The target is an HTH marR-type domain-containing protein from Chloroflexota.

Target sequence: MGTFLRDYEFHLLDAIADNPTVTQAGLAAQLGVAVGSINWYIKRMVAKGYVKATRMHRTRLKYHLTPEGVALLGRRTAEYMEQALLVYRKLRRAAMETAVDIQSKGIECVLLQGDSDATDILRLTLLEHGVVSTSKSADWLVRCVGHDYYLESCTDIRPNDRLHESGSTT

Starting minibinder sequence: KDKKDKKDKKKDKKKAKKYFKKINKKFGKQFKKFFKILKILKESIKNSKGSKRDSLKYEYYIIEKKAKYLFKRYFKIVKQLLKFL

Computed backbone of the complex, before any changes:
């Protein structure tokens, strides 16, 4: 789970870069974690040499990224950037296959939900194939999971009540 | 000011210069890829009409949105490194 820990390390360093006077409570709220976890992560970042803490006054701390901390942010961003075009190509291929499947079933309109890269790429590909997409309701839904798309009938799953499927006896 | 503080500051400056070069090389390579795609799309848009033009404009938007996000992140990183120089 190095990736999971690196994700929190990245977000913590990123938040400190944006606001060096952010409190641990503010970081906890911003990142959606317990304050005790933030304290543990900050101590870890200091021990690793990514962050320095200095006394601002009385009880307030100011956090500073070291050159190593900034380099970590840069490395993680560059890794993401390097993967972005590969992910784009994978999603385009999957979206093209999905659009053909939709057309073969005589479907003219599908429901898309969310504002992800995967949803944007699918919307583009459906536009190219003359398939209408909507955010309201349709008889068919396309769900994005990882780098894949799944065409589903909305008569079995309501778009706005994904956790509470109604009427299904199958 | 403390001799130790001067030594630490000089050490940090040296590291920051090294990291700045590495980051610029890596990000520059990736930005060239994005700009090449955007350039091709812009030419395709110029030579297109109707629904084809609309779809090319939307693809341009998707790629440009990602490039702008990554440039914003790059700029933040450079700004942080400049604090040491």
């Amino acid at each position: 789970m190095g990736t999971f820990l690196r994700d929190y390390e990245f977000h913590l360093l990123d938040a400190i870069a944006d606001n060096p006077t952010v409190t641990q409570a503010g970081l906890a709220a911003q990142l959606g974690v317990a304050v005790g976890s933030i304290n543990w992560y900050i101590k870890r970042m200091v021990a690793k040499g990514y962050v320095k803490a200095t006394r601002m006054h009385r009880t307030r701390l100011k956090y500073h990224l070291t050159p190593e901390g900034v380099a970590l942010l840069g490395r993680r961003t560059a890794e993401y950037m390097e993967q972005a075009l590969l992910v784009y190509r994978k999603l385009r291929r999957a979206a093209m296959e999905t659009a053909v499947d939709i057309q073969s079933k005589g479907i003219e309109c599908v429901l898309l939900q969310g504002d992800s890269d995967a949803t944007d790429i699918l919307r583009l590909t459906l536009l190219e194939h003359g398939v209408v997409s909507t955010s309201k309701s349709a008889d068919w839904l396309v769900r994005c999971v990882g780098h894949d798309y799944y065409l589903e009938s909305c008569t079995d799953i309501r778009p706005n009540d994904r956790l509470h499927e109604s009427g299904s006896t199958t | 000011k403390d001799k130790k503080d001067k030594k630490d500051k000089k050490k940090d400056k040296k590291k920051a210069k090294k990291y700045f070069k590495k980051i610029n090389k890596k990000f520059g390579k990736q930005f060239k890829k994005f700009f090449k795609i955007l350039k091709i799309l812009k030419e395709s848009i110029k030579n297109s009409k109707g629904s084809k033009r609309d779809s090319l404009k939307y693809e341009y938007y998707i790629i440009e949105k990602k490039a702008k996000y990554l440039f914003k992140r790059y700029f933040k990183i450079v700004k942080q490194l400049l604090k040491f120089l």

All structures and binding outcomes described here are computed predictions rather than measurements.

## Candidate 1

Mutating binder Lys13 to Ala and Lys36 to Glu gives a candidate that ranks far worse than the starting design, which remains the incumbent. Neither position holds a steady target contact before or after. Elsewhere, binder Phe27, Gln30 and Phe31 leave target Met81 while their helix picks up target Gly74 and Arg75. The contacts offer no direct explanation for so large a drop.

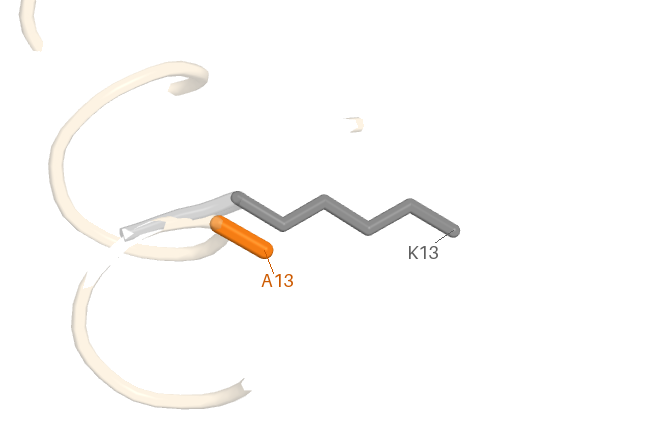
Binder Lys13 to Ala, with no target residue near enough to draw; close-ups show old side chains in gray, new ones in orange and target residues in blue. The close-ups each come from a single predicted structure, whose polar contacts are dashed; the text follows the consensus of the predictions, so the two can differ.

## Candidate 2

With binder Phe34 to Ile, Ile63 to Ala and Lys66 to Arg, predicted affinity decreases sharply. In the incumbent, Phe34 rests on target Met81 and Leu85, Ile63 meets target Tyr88, and Lys66 makes a hydrogen bond to target Tyr80 and a salt bridge to target Asp117. The candidate cannot be placed reliably on the target. Lost hydrophobic bulk may contribute, but no mutation can be singled out.

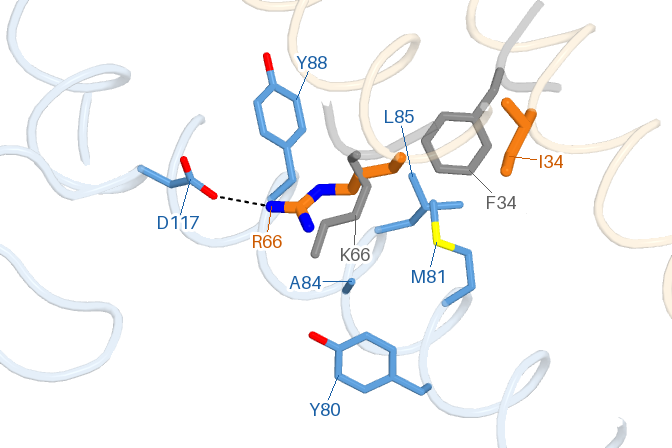
Binder Lys66 to Arg and Phe34 to Ile, with target Tyr80, Met81, Leu85 and Asp117.

## Candidate 3

Binder Ser55 to Ala and Tyr58 to Ile leave the ranking about level, and the incumbent stays. Ala55 still touches target Leu127. Ile58 gives up the tyrosine's packing and hydrogen bond with target Arg123, lying against target Asp120 and Leu124. That hydrogen bond appears dispensable.

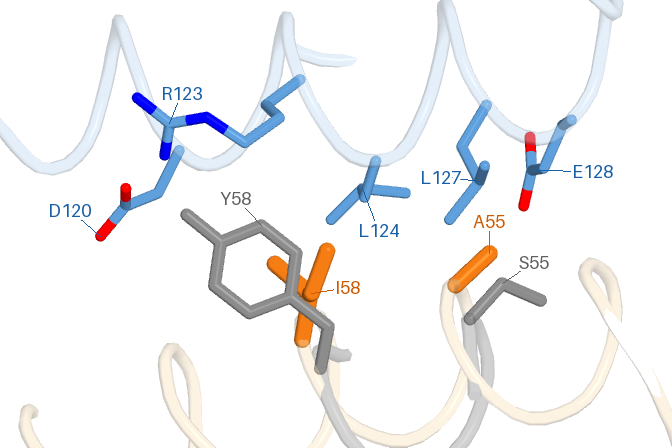
Binder Tyr58 to Ile and Ser55 to Ala, with target Asp120, Arg123, Leu124 and Leu127.

## Candidate 4

The candidate carrying binder Lys15 to Ala and Lys26 to Glu ranks worse. Ala15 touches target Pro67 but loses the salt bridge to target Glu68. Glu26 stays on target Ala78 while bringing a negative charge close to target Glu82. Lost attraction, new repulsion or both could be responsible.

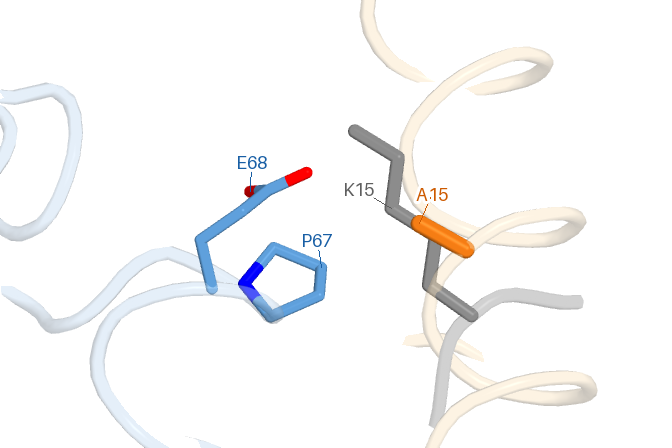
Binder Lys15 to Ala, beside target Pro67 and Glu68.

## Candidate 5

Pairing binder Tyr58 to Ile with Glu59 to Ala greatly decreases predicted affinity. Glu59 forms a hydrogen bond to target Tyr88 and a salt bridge to target Arg92, whereas alanine only grazes target Tyr88 and Leu124. Ile58 keeps contact with target Leu124. Since candidate 3 tolerates Ile58, losing the glutamate is the likelier cause, although it is never tested alone.

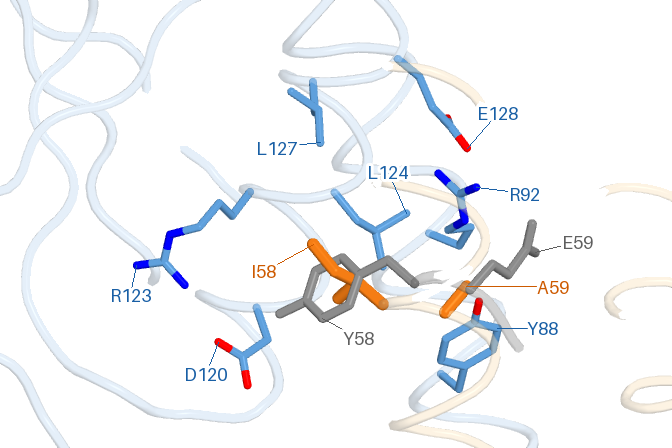
Binder Tyr58 to Ile and Glu59 to Ala, with target Tyr88, Arg92, Arg123 and Leu124.

## Candidate 6

Binder Gln30 to His, Lys66 to Thr and Lys76 to Arg together rank far worse. His30 trades target Met81 for target Ala78, and Arg76 preserves the salt bridges to target Asp14 and Asp18. The short Thr66 loses the lysine's links to target Tyr80 and Asp117 and finds no replacement, which plausibly accounts for part of the decline.

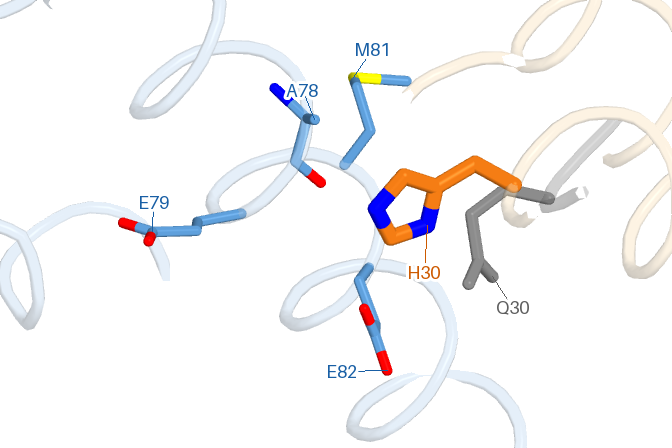
Binder Gln30 to His, near target Ala78, Met81 and Glu82.

## Candidate 7

After binder Lys26 to Thr, Lys33 to Thr and Phe34 to Arg, predicted affinity decreases steeply. The original side chains cover target Ala78, Met81 and Leu85, and the new complex is too uncertain to assign contacts. A charged arginine probably suits this nonpolar patch poorly. Both candidates that replace Phe34 lack a reliable placement, though each carries other mutations.

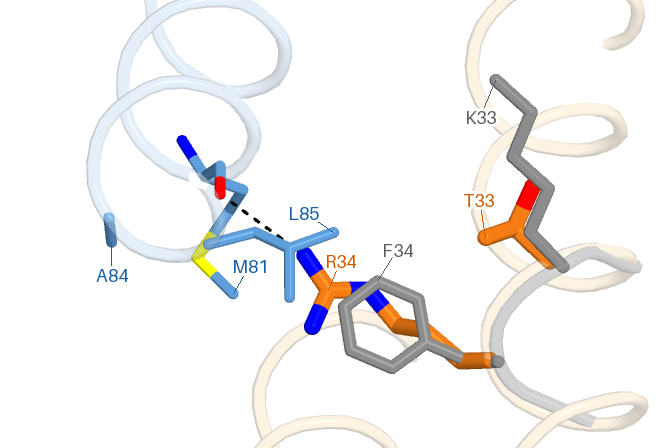
Binder Phe34 to Arg and Lys33 to Thr, with target Met81, Ala84 and Leu85.

## Candidate 8

With Ser55 to Phe and Arg73 to Ile, the binder ranks far worse. Phe55 contacts target Arg92 and Leu124 in place of Leu127. Ile73 keeps target Thr77 but loses target Phe10 and the salt bridge to target Asp14. The new ring may be too bulky, or the branched isoleucine too short.

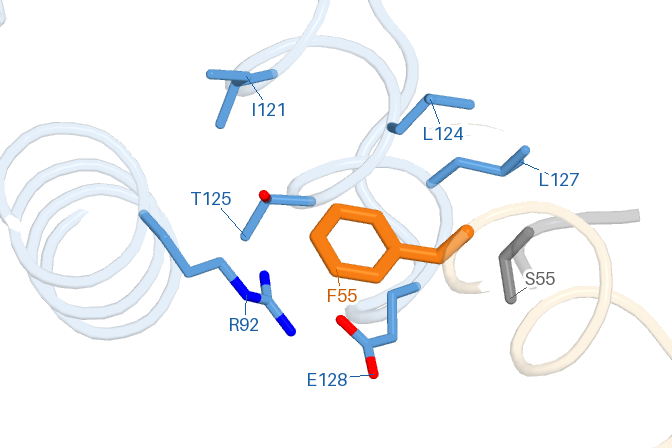
Binder Ser55 to Phe, among target Arg92, Leu124 and Leu127.

## Candidate 9

Combining binder Tyr58 to Ile, Tyr69 to Phe and Arg73 to Met increases predicted affinity, and this candidate becomes the incumbent. Ile58 sits on target Leu124. Where Tyr69 only brushes target Tyr80, Phe69 settles against target Tyr80 and Met81. Met73 forgoes the arginine's salt bridge but lies against target Phe10, Asp14, Leu73 and Thr77.

Removing the hydroxyl at position 69 may suit its largely nonpolar surroundings, and flexible methionine seems to offer reach that Ile73 lacks. All three mutations carry forward, with their separate contributions unresolved.

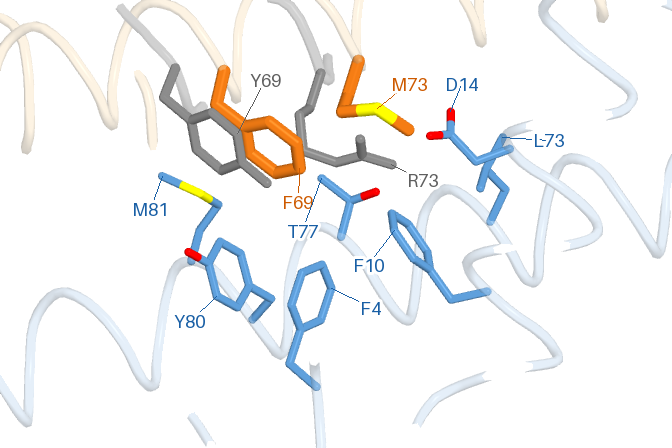
Binder Arg73 to Met and Tyr69 to Phe, with target Phe10, Asp14, Leu73, Thr77, Tyr80 and Met81.

## Candidate 10

Adding binder Ser51 to Tyr and Ile62 to Glu makes the design rank worse than the new incumbent. Position 51 touches target Leu127 either way. Ile62 fits against target Tyr88 and Asp120, but Glu62 has no lasting contact, and binder Phe69 loses target Tyr80. A carboxylate likely makes a poor substitute for nonpolar packing beside an aspartate.

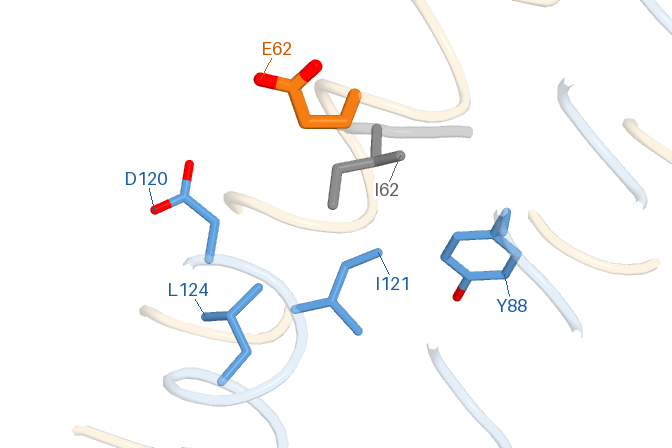
Binder Ile62 to Glu, with target Tyr88, Asp120, Ile121 and Leu124.

## Candidate 11

Binder Ile62 to Asn and Leu81 to Asn bring a large decrease in predicted affinity. Asn62 loses the packing on target Tyr88 and Asp120, Asn81 scarcely reaches target Val70, and the binder shifts position. Neutral asparagine disengages at position 62 just as glutamate does, suggesting a need for hydrophobic character there.

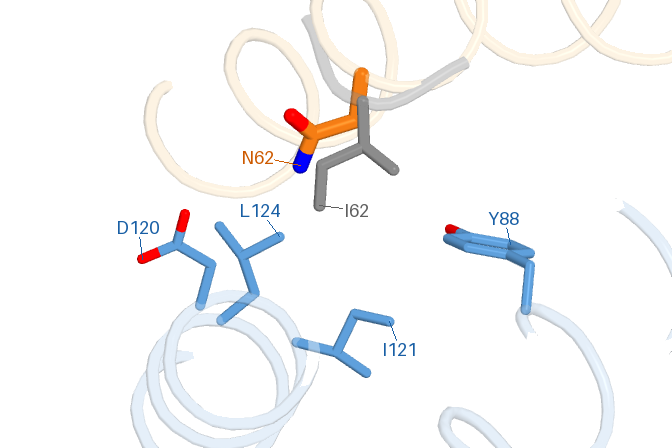
Binder Ile62 to Asn, with target Tyr88, Asp120, Ile121 and Leu124.

## Candidate 12

With binder Phe27 to Thr and Ser51 to Val, predicted affinity is essentially unchanged, and neither mutation is kept. Thr27 drops the ring's contacts with target Gly74 and Thr77, while Val51 stays on target Leu127. The ring apparently contributes little in this design.

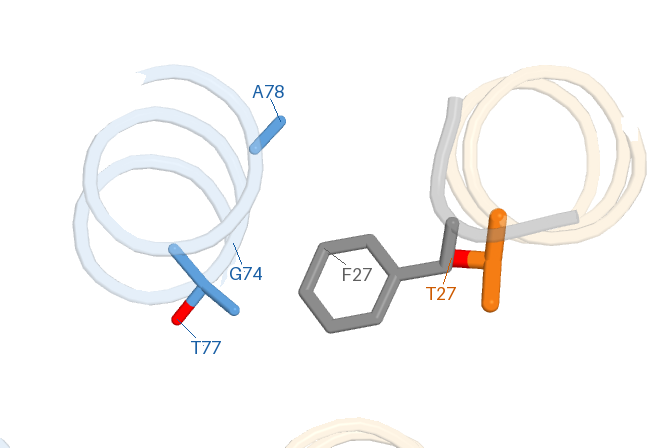
Binder Phe27 to Thr, near target Gly74, Thr77 and Ala78.

## Candidate 13

Binder Phe27 to Tyr, Ser51 to Asp and Ile77 to Leu rank about even with the incumbent, which stays. Tyr27 adds contact with target Ala78 and a hydrogen bond to the backbone of target Gly74. Asp51 retains target Leu127, and Leu77 retains target Val70, Leu73 and Gly74. The extra hydrogen bond brings no evident net gain.

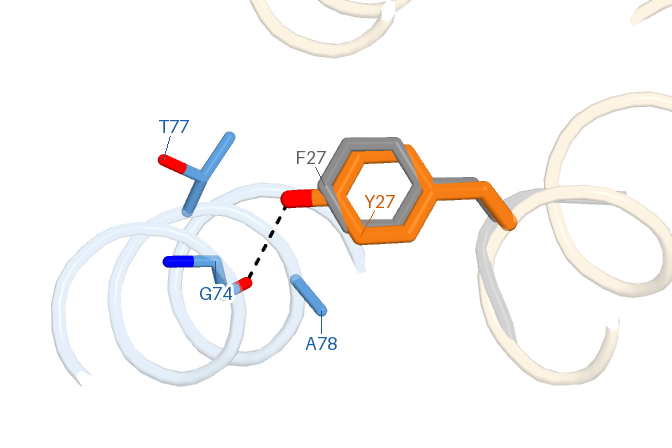
Binder Phe27 to Tyr, near target Gly74, Thr77 and Ala78.

## Candidate 14

Mutating binder Asp12 to Asn and Ile63 to Met yields a candidate that ranks better and takes over as incumbent. Asn12 touches target Pro67 as the aspartate does. Met63 keeps target Tyr88 and extends to target Leu85, while binder Ile58 gains target Arg123. Broader hydrophobic packing is a plausible reason, although removing the charge at position 12 may also help.

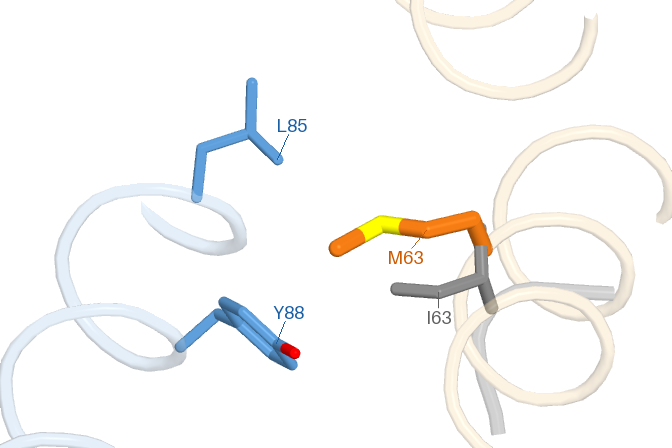
Binder Ile63 to Met, beside target Leu85 and Tyr88.

## Candidate 15

For binder Ile58 to Asn and Lys65 to Arg, predicted affinity decreases substantially, so the incumbent stands. Ile58 lies against target Asp120, Arg123 and Leu124, and Lys65 forms salt bridges to target Asp117 and Asp120. Neither replacement holds a steady contact, even though arginine keeps the charge. Lost packing and lost ion pairing may both contribute.

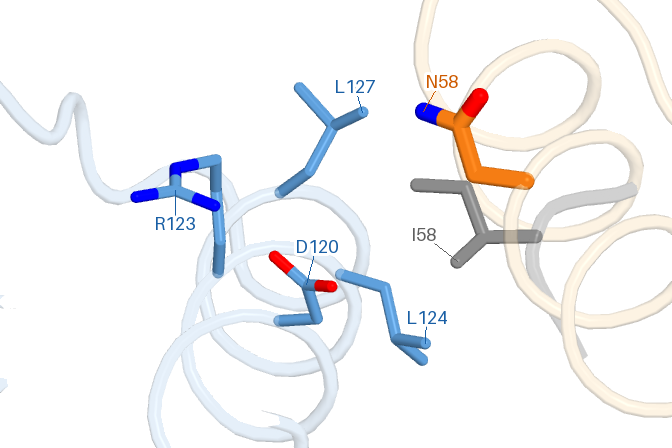
Binder Ile58 to Asn, with target Asp120, Arg123, Leu124 and Leu127.

## Final design

Candidate 14 is the best overall and ranks better than the start, with a confidently predicted interface. It carries Asp12 to Asn, Tyr58 to Ile, Ile63 to Met, Tyr69 to Phe and Arg73 to Met.

Final sequence: KDKKDKKDKKKNKKKAKKYFKKINKKFGKQFKKFFKILKILKESIKNSKGSKRDSLKIEYYIMEKKAKFLFKMYFKIVKQLLKFL

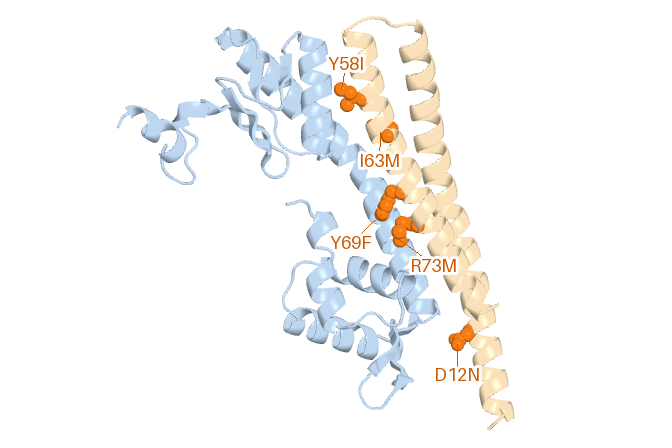
The final complex, with the target in pale blue, the binder in pale orange and side chains that differ from the start as orange spheres.

## What the target wants

The predictions favor a nonpolar face across two binder helices, though every preference is inferred from combined mutations. At its center are aromatic binder residues, Phe34 on target Met81 and Leu85, and Phe69 on target Phe4, Tyr80 and Met81. Long, flexible side chains flank them, with binder Met63 reaching target Leu85 and Tyr88 and binder Met73 reaching target Phe10 and Leu73. Hydrophobic residues are also favored at binder positions 58 and 62, near target Leu124 and Ile121, and at 81, on target Val70.

Around this face, the predictions favor binder lysines opposite target acids: Lys15 with Glu68, Lys26 with Glu82, and Lys65 and Lys66 with Asp117. Lysine or arginine at binder position 76 pairs with target Asp14 and Asp18, and binder Glu59 supplies a hydrogen bond to target Tyr88. Binder positions 27 and 51 tolerate varied side chains.

The binder changes that the predictions suggest avoiding are asparagine at 58 or 81, polar or charged residues at 62, an acid at 26, replacement of Phe34, and shortening of the charged side chains at 15, 59 and 66.